# Tuning a minibinder against the Jannaschia UPF0301 protein BCF38_102472

The binder in this study covered a patch of strands and loops on BCF38_102472, a UPF0301 protein from Jannaschia. Small, hydrophobic and aromatic residues lay there among charged ones, facing the two helices and connecting loop of a 64-residue minibinder. All structures and outcomes below were computed, and none was tested in the laboratory.

Target sequence: MTRIETSLSPLAGRLLVAMPSVTERAFRKSVALICAHSESGAMGLLINRPATNMTLRRLLSEGGMPPPQVAIGVPIHAGGPADIERRFILHSEDYDLPAHTLKVCDGIWLTPHEDVLIDIGRGRGPAQAFIAMGYCGWGPGQLEEEIAGGAWLTSPATPDMVFDLPSEDRWPNSMERMGIAPSSLSILSGHA

Starting binder: MLTREEKVQIALDRFFQFMGYYDRKHGIYSRRFPSKKPRKDFDFPEEFKSPTDYLEYLFSELLS

The two are predicted to dock like this:
Amino acid sequence: MTRIETSLSPLAGRLLVAMPSVTERAFRKSVALICAHSESGAMGLLINRPATNMTLRRLLSEGGMPPPQVAIGVPIHAGGPADIERRFILHSEDYDLPAHTLKVCDGIWLTPHEDVLIDIGRGRGPAQAFIAMGYCGWGPGQLEEEIAGGAWLTSPATPDMVFDLPSEDRWPNSMERMGIAPSSLSILSGHA
Amino acid sequence: MLTREEKVQIALDRFFQFMGYYDRKHGIYSRRFPSKKPRKDFDFPEEFKSPTDYLEYLFSELLS
């Protein structure tokens, strides 16, 4: 019998904003939305890694699902290196699959189920949607240690950051909202 | 008896534990930075092909 674990989710619904010390190409100047967090680990989605050669039509086709019936441009991003064949849909709260959907924060819900894609293609999806392919995972205590080590700053997520702001602006805008000008961070290296 | 929020938390905690098992089974040691804490293994069914497949199963069982 599995023991019920009660946990705090203090970072769910927050953005992680990569500090300049994060130099790995996959995460440099990245912004991640933390969707779930506990003592057992964390899961998040990168929101500024557009997959510009991917379309809803192609995702549906690759999944053996019907093609779209409406012309709809839904952002599609690489959400992280884990489970890249799986799709995680961030969306507005007007859409709910009760057996699959969870609330991340006000105005941002998450459904990791292919029915959302079908509904979007038929014009019956959420009013706002963001499709992530794959996710970022953290083990127990790992995210907390990375934050304490200065890899990430955190801020509350807002629907405009996920659904509206152009993805290339998300990192600079997050830095500015925290009072940090991106140009003042670009560099101290290379001076004599 | 259990609220929906409690069921979601159970599913997410087991999903996180499965990620640790899956990473160890497939030689995946870190997805970002080296972890300083070892992941705790737990007993789970082997029929799931990925951590996300397990999460979907848990949601279907607990939230339906």

Each variant was made from the running best, initially the starting binder, and compared with it. Changes always refer to the binder, and target residues are marked as such.

## 1. L2W and L63F

L2, in the opening loop, had no lasting target contact, while L63, in helix 2, rested against target A99. The variant's predicted affinity decreased sharply, and it was dropped. No reliable bound structure emerged, so neither enlarged side chain could be singled out.

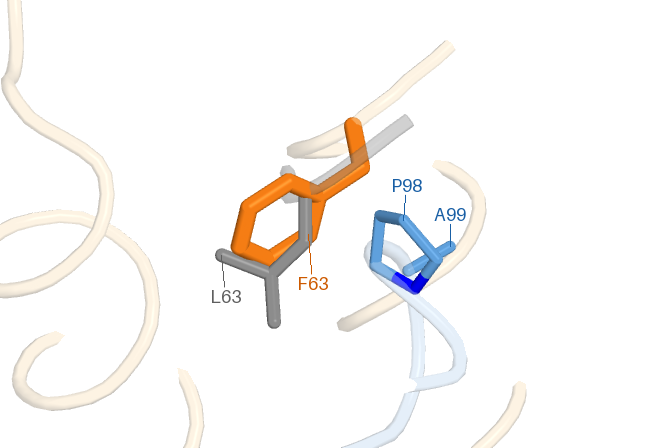
L63F near target P98 and A99, with the old side chain gray, the new one orange and target residues blue. Only one of the repeated predictions is pictured each time, with dashes for its possible hydrogen bonds; the text counts only contacts that most of the models share.

## 2. L2F

This variant placed an aromatic ring at the unengaged position 2. Affinity was predicted to stay put, and L2 was retained. F2 found no stable partner either, which probably explained the indifference.

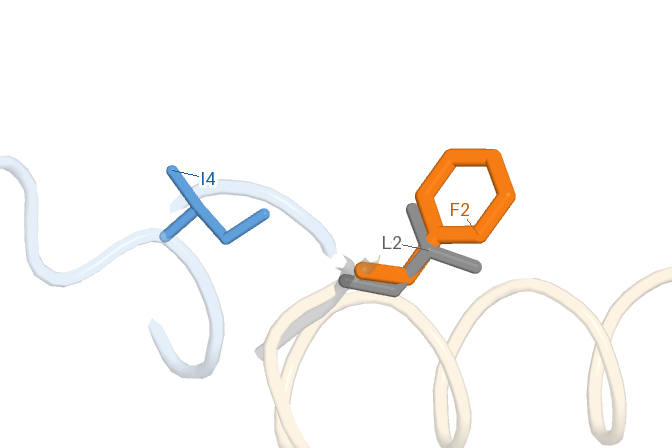
L2F near target I4.

## 3. F16Y, R39T and E56S

F16, in helix 1, lay against target A36, H37 and S40 through M43. Loop residue R39 had no regular partner. E56, in helix 2, formed a salt bridge with target R86 and a hydrogen bond with target H113.

The modelled grip loosened greatly, leaving no dependable pose, and the variant was discarded. Either crowding by tyrosine's hydroxyl or the removal of E56's charge could have contributed.

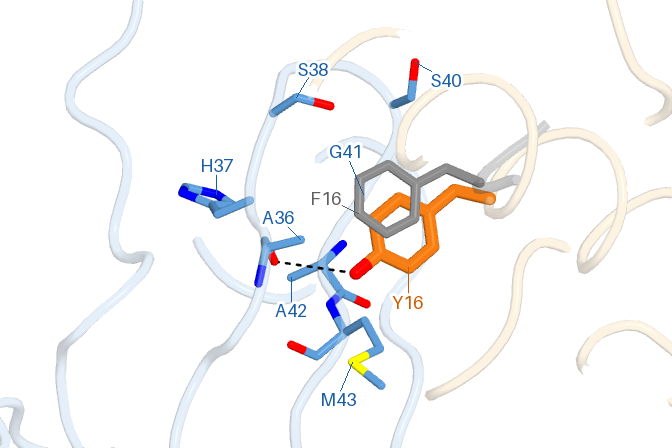
F16Y among target A36, H37 and S40 through M43.

## 4. D13Y and R39Q

D13, in helix 1, hydrogen-bonded to target S38, while R39 was free. Benchmarked against the running best, the variant ranked far lower for predicted binding and was set aside. Its placement was uncertain, but a bulky ring may have been a poor substitute for a short hydrogen-bond acceptor.

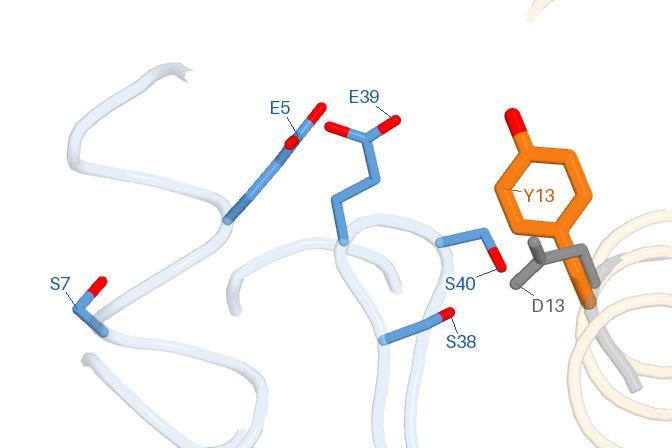
D13Y near target S38, E39 and S40.

## 5. F16Q

Here only F16 changed, at its seat beside target A36, G41, A42 and M43. With F16Q in place, computed binding was much weaker than for the running best, which stood. No credible pose was found. Pressing a polar amide against this largely nonpolar surface probably cost water contacts with little in return.

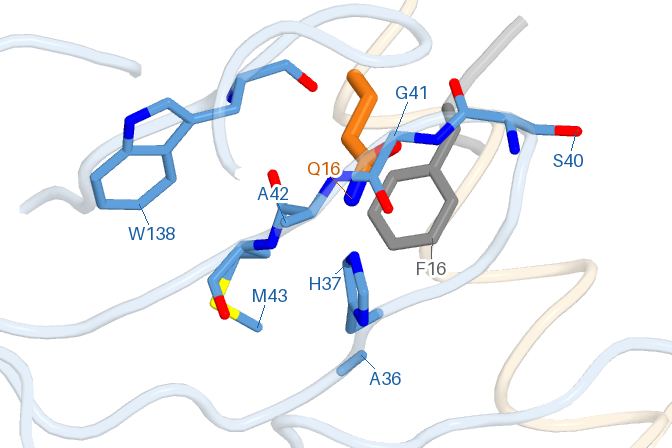
F16Q, laid onto the earlier pose, with target A36, G41, A42 and M43.

## 6. F16L, F33R and P34G

F16 occupied the same patch. In the connecting loop, F33 touched target E146 and hydrogen-bonded through its backbone to target Q142, while P34 had no persistent contact. There was reason to expect stronger binding, and the variant became the running best.

L16 kept all the ring's partners, R33 only grazed target Q142, and G34 stayed unengaged. Binder D13 gained a hydrogen bond to target S40. Leucine may have fitted more comfortably, although the three changes shared the credit.

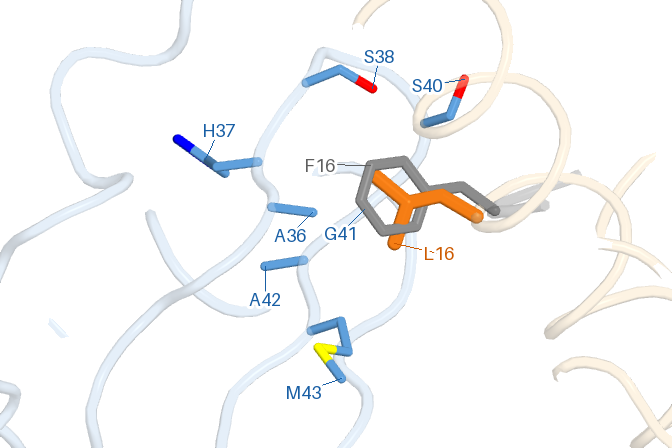
F16L against target A36, H37 and S40 through M43.

## 7. E6V, Q9F and M19V

All three sat in helix 1, where only M19 held the target steadily, at Y135 and G137. The variant's predicted affinity fell steeply, and it was abandoned without a trustworthy pose. Valine is shorter than methionine and favors helices less, so lost reach or a less stable helix was plausible.

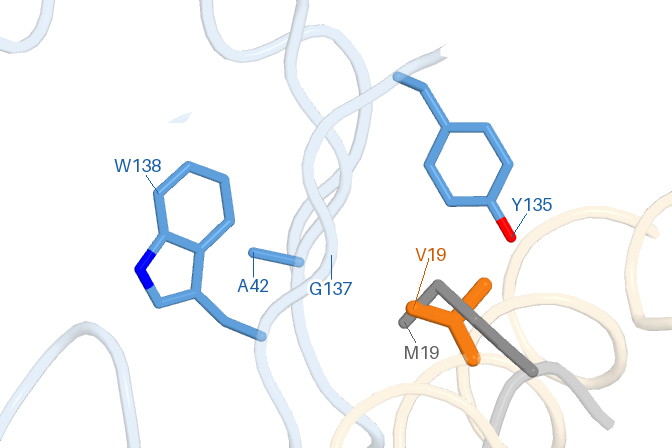
M19V near target Y135, G137 and W138.

## 8. L16F, R33F and K49E

L16 covered the patch around target A42, R33 brushed target Q142, and loop residue K49 had no steady partner. With these changes, affinity was expected to decrease, so they were not kept.

F16 met the same residues as leucine, F33 touched target E145 and E146, and E49 remained free. Binder R32 gained a salt bridge to target E24, but D13 lost its bond to target S40. Restoring both rings may have undone the earlier gain, though K49E clouded the comparison.

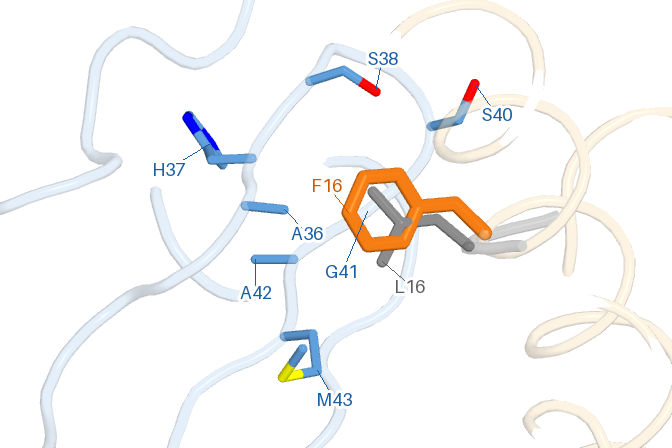
L16F among target A36, H37 and S40 through M43.

## 9. Q9I, R39N and T52W

Q9 was unengaged, while R39 now touched target S40 and P140. T52, in helix 2, hydrogen-bonded to target D83 and leaned on target R86 and F88. The predicted grip loosened drastically, and the running best stood.

I9 reached target L8 and N39 lost contact. W52 spread onto target M43, P112 and Y135 but gave up the bonds to D83. The binder shifted, detaching its R4 from the target backbone and its V8 from target L102. Tryptophan's bulk may have levered these anchors away.

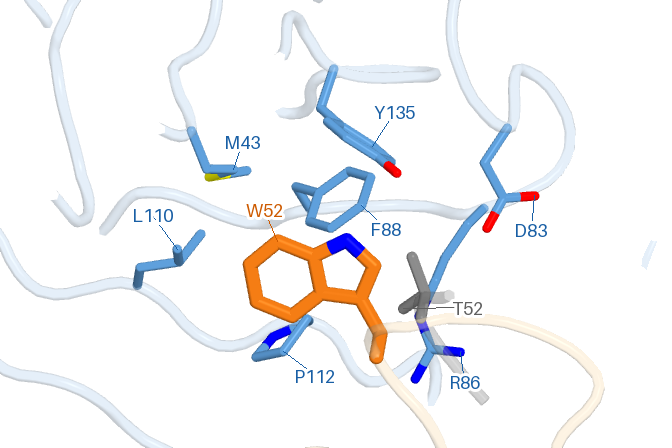
T52W with target M43, D83, R86, F88, P112 and Y135.

## 10. M19R and F59L

M19 lay on target Y135 and G137, and F59, in helix 2, on target H100 and L102. Against the running best, this variant ranked higher for predicted binding and replaced it.

R19 preserved methionine's contacts and added a hydrogen bond to the backbone of target W138, as suits a long chain with a donor at its tip. L59 additionally reached target P112, and binder S60 formed a backbone hydrogen bond with target A99. Either change could have helped.

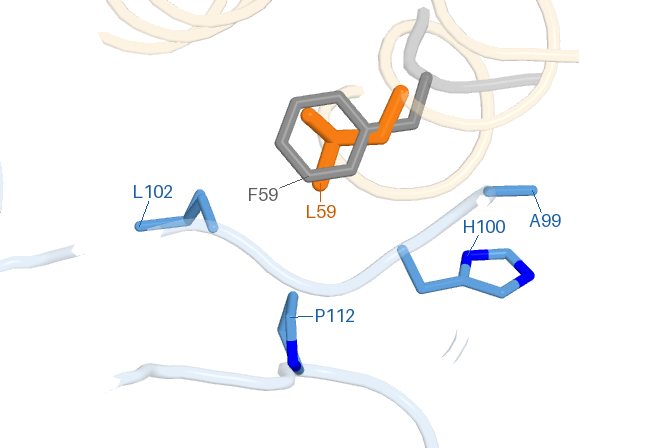
F59L beside target A99, H100, L102 and P112.

## 11. L16F, R19M and T52S

L16 sat against target A36 and its neighboring patch, R19 bonded to target W138, and T52 engaged target D83, R86 and F88. With these changes in place, modelled binding was weaker, and none was adopted.

F16 occupied much the same site, M19 lacked the W138 bond, and S52 kept D83 but lost F88, probably for want of threonine's methyl group. Binder L59 and S60 also lost contacts, so the cost could not be assigned to one position.

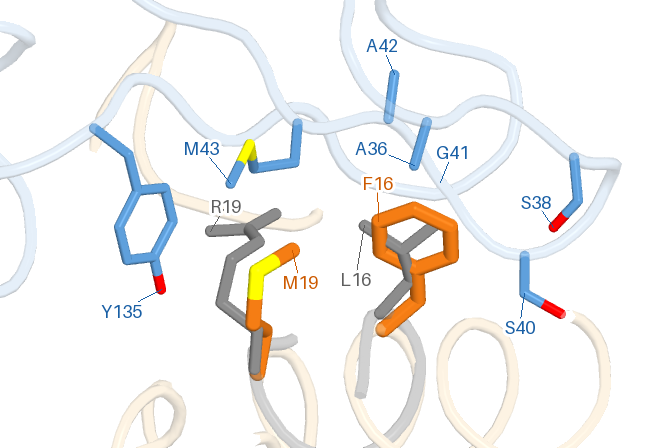
L16F and R19M with target A36, G41, A42, M43 and Y135.

## 12. R19E

This change reversed the charge of the residue touching target Y135, G137 and W138. There was reason to expect weaker binding, and R19 stayed.

E19 hydrogen-bonded to target Y135 but lost the other two partners, and new contacts by binder L16 and R32 did not compensate. Glutamate is shorter and cannot ordinarily donate a hydrogen bond to a backbone carbonyl, which probably mattered here.

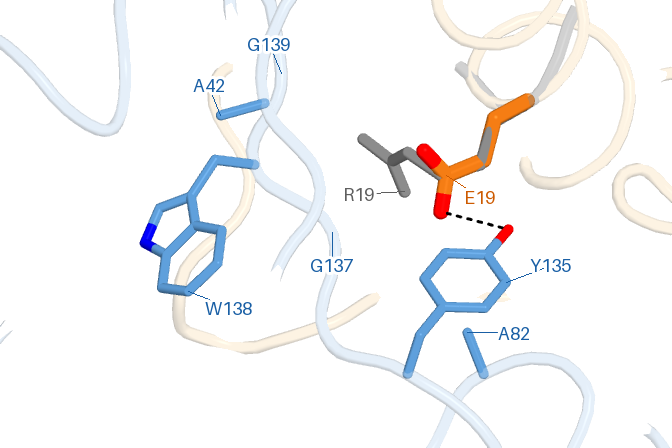
R19E near target Y135, G137 and W138.

## 13. L16F, R19M and R33F

L16 and R19 held their helix 1 sites around target A42 and G137, while R33 no longer had a steady contact. The variant's computed affinity decreased, and it was not pursued.

F16 covered the familiar patch, M19 again lacked the bond to target W138, and F33 merely skimmed target Q142. The pose moved, and binder L59 and S60 lost the same contacts as in variant 11. This suggested that the shared helix 1 changes affected how helix 2 settled.

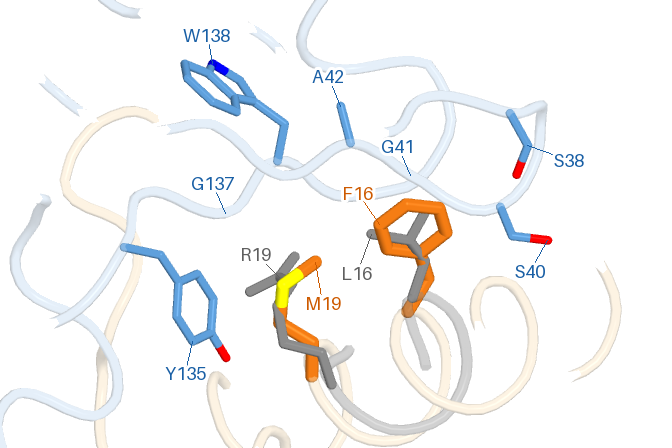
L16F and R19M near target G41, A42, Y135, G137 and W138.

## 14. E5Q and L63F

E5, in helix 1, had no lasting partner, and L63 rested on target A99. Affinity was predicted to drop heavily, and the variant, lacking a reliable pose, was rejected. Both variants containing L63F had behaved this way, hinting that a ring fitted poorly there, although it was never tried alone.

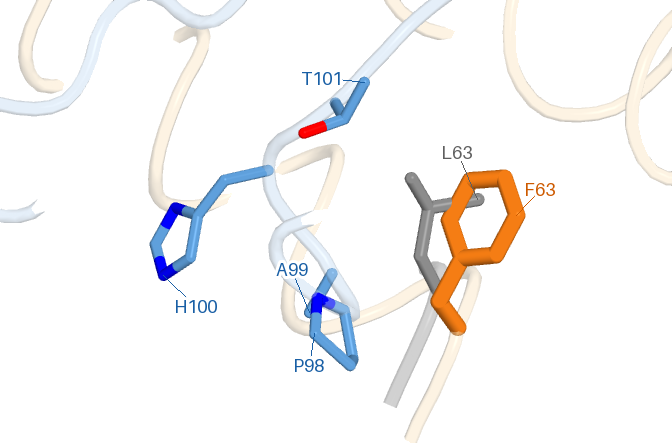
L63F beside target P98, A99, H100 and T101.

## 15. R4S, L16N and E56Q

R4, in helix 1, hydrogen-bonded to the backbone of target P98 and T101. L16 covered the nonpolar patch, and E56 paired with target R86 and H113. The modelled grip slackened severely, and the running best remained.

No convincing pose survived. Shortening R4, making position 16 polar and neutralizing E56 each threatened a different anchor.

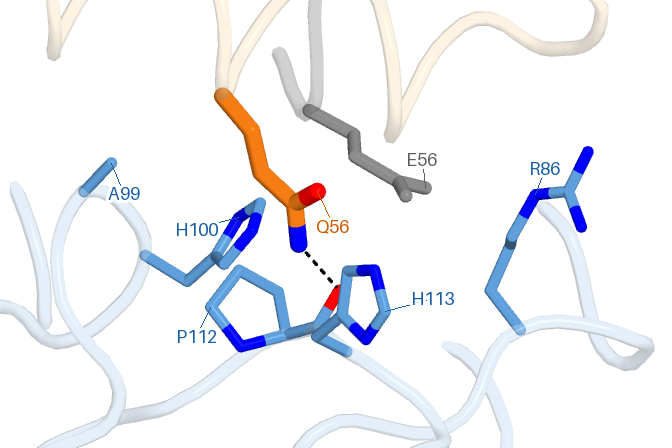
E56Q near target R86 and H113.

## 16. R31I

R31, in the connecting loop, formed a salt bridge with target E24. Compared with the running best, the variant ranked higher for predicted binding and was carried forward.

I31 nestled against target V22, E24, F27 and W152. Elsewhere, binder L16 regained target M43, D23 bonded to target Y135, and I28 touched target A82, while helix 2 gave up some contacts. Covering hydrophobic surface was probably worth more than a salt bridge competing with water.

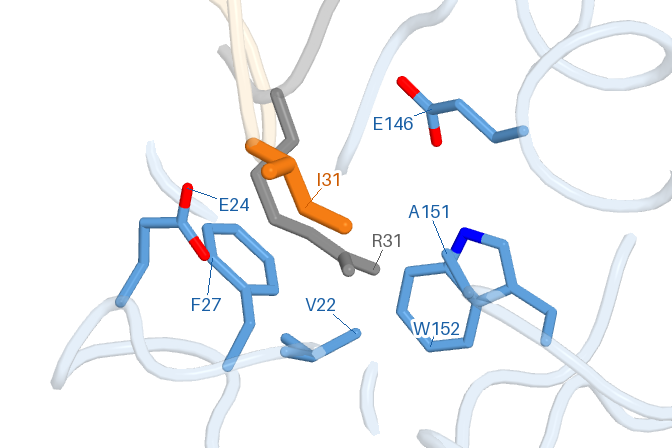
R31I, with the old binder laid onto the new pose, among target V22, E24, F27 and W152.

## What the predictions favor

Variant 16 was the overall best, carrying F16L, M19R, R31I, F33R, P34G and F59L. Its predicted binding was far stronger than the starting binder's, and its interface was modelled with confidence.

Final binder: MLTREEKVQIALDRFLQFRGYYDRKHGIYSIRRGSKKPRKDFDFPEEFKSPTDYLEYLLSELLS

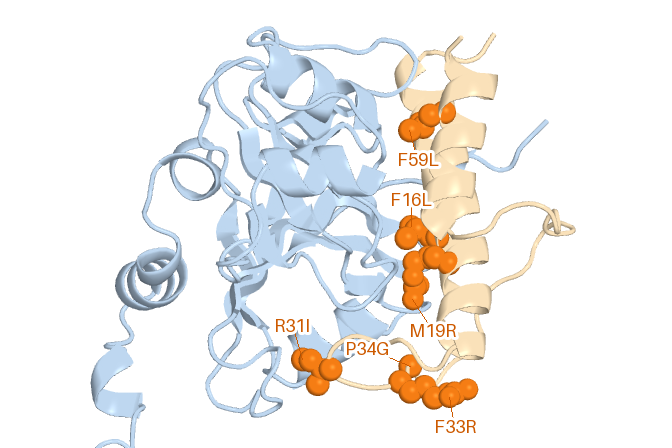
The final complex, with the target pale blue, the binder pale orange and side chains that differ from the start as orange spheres.

The predictions favored aliphatic side chains at binder position 31, beside target F27 and W152, and at 16, over target A36 and A42. Position 19 suited a long hydrogen-bond donor reaching the backbone of target W138. Single changes supported I31, R19 and a nonpolar residue at 16, whereas the advantage of L16, L59, R33 and G34 appeared only in combinations.

Around these, the best model retained a polar framework: binder R4 on the backbone of target P98 and T101, D13 on target S38 and S40, T52 on target D83, and acidic D53 and E56 on target R86. Binder V8, L12, F15 and L63 supplied further hydrophobic packing.

The predictions disfavored glutamine at 16 and glutamate at 19. Less directly, they argued against neutralizing E56 or placing bulky rings at 13, 52 or 63.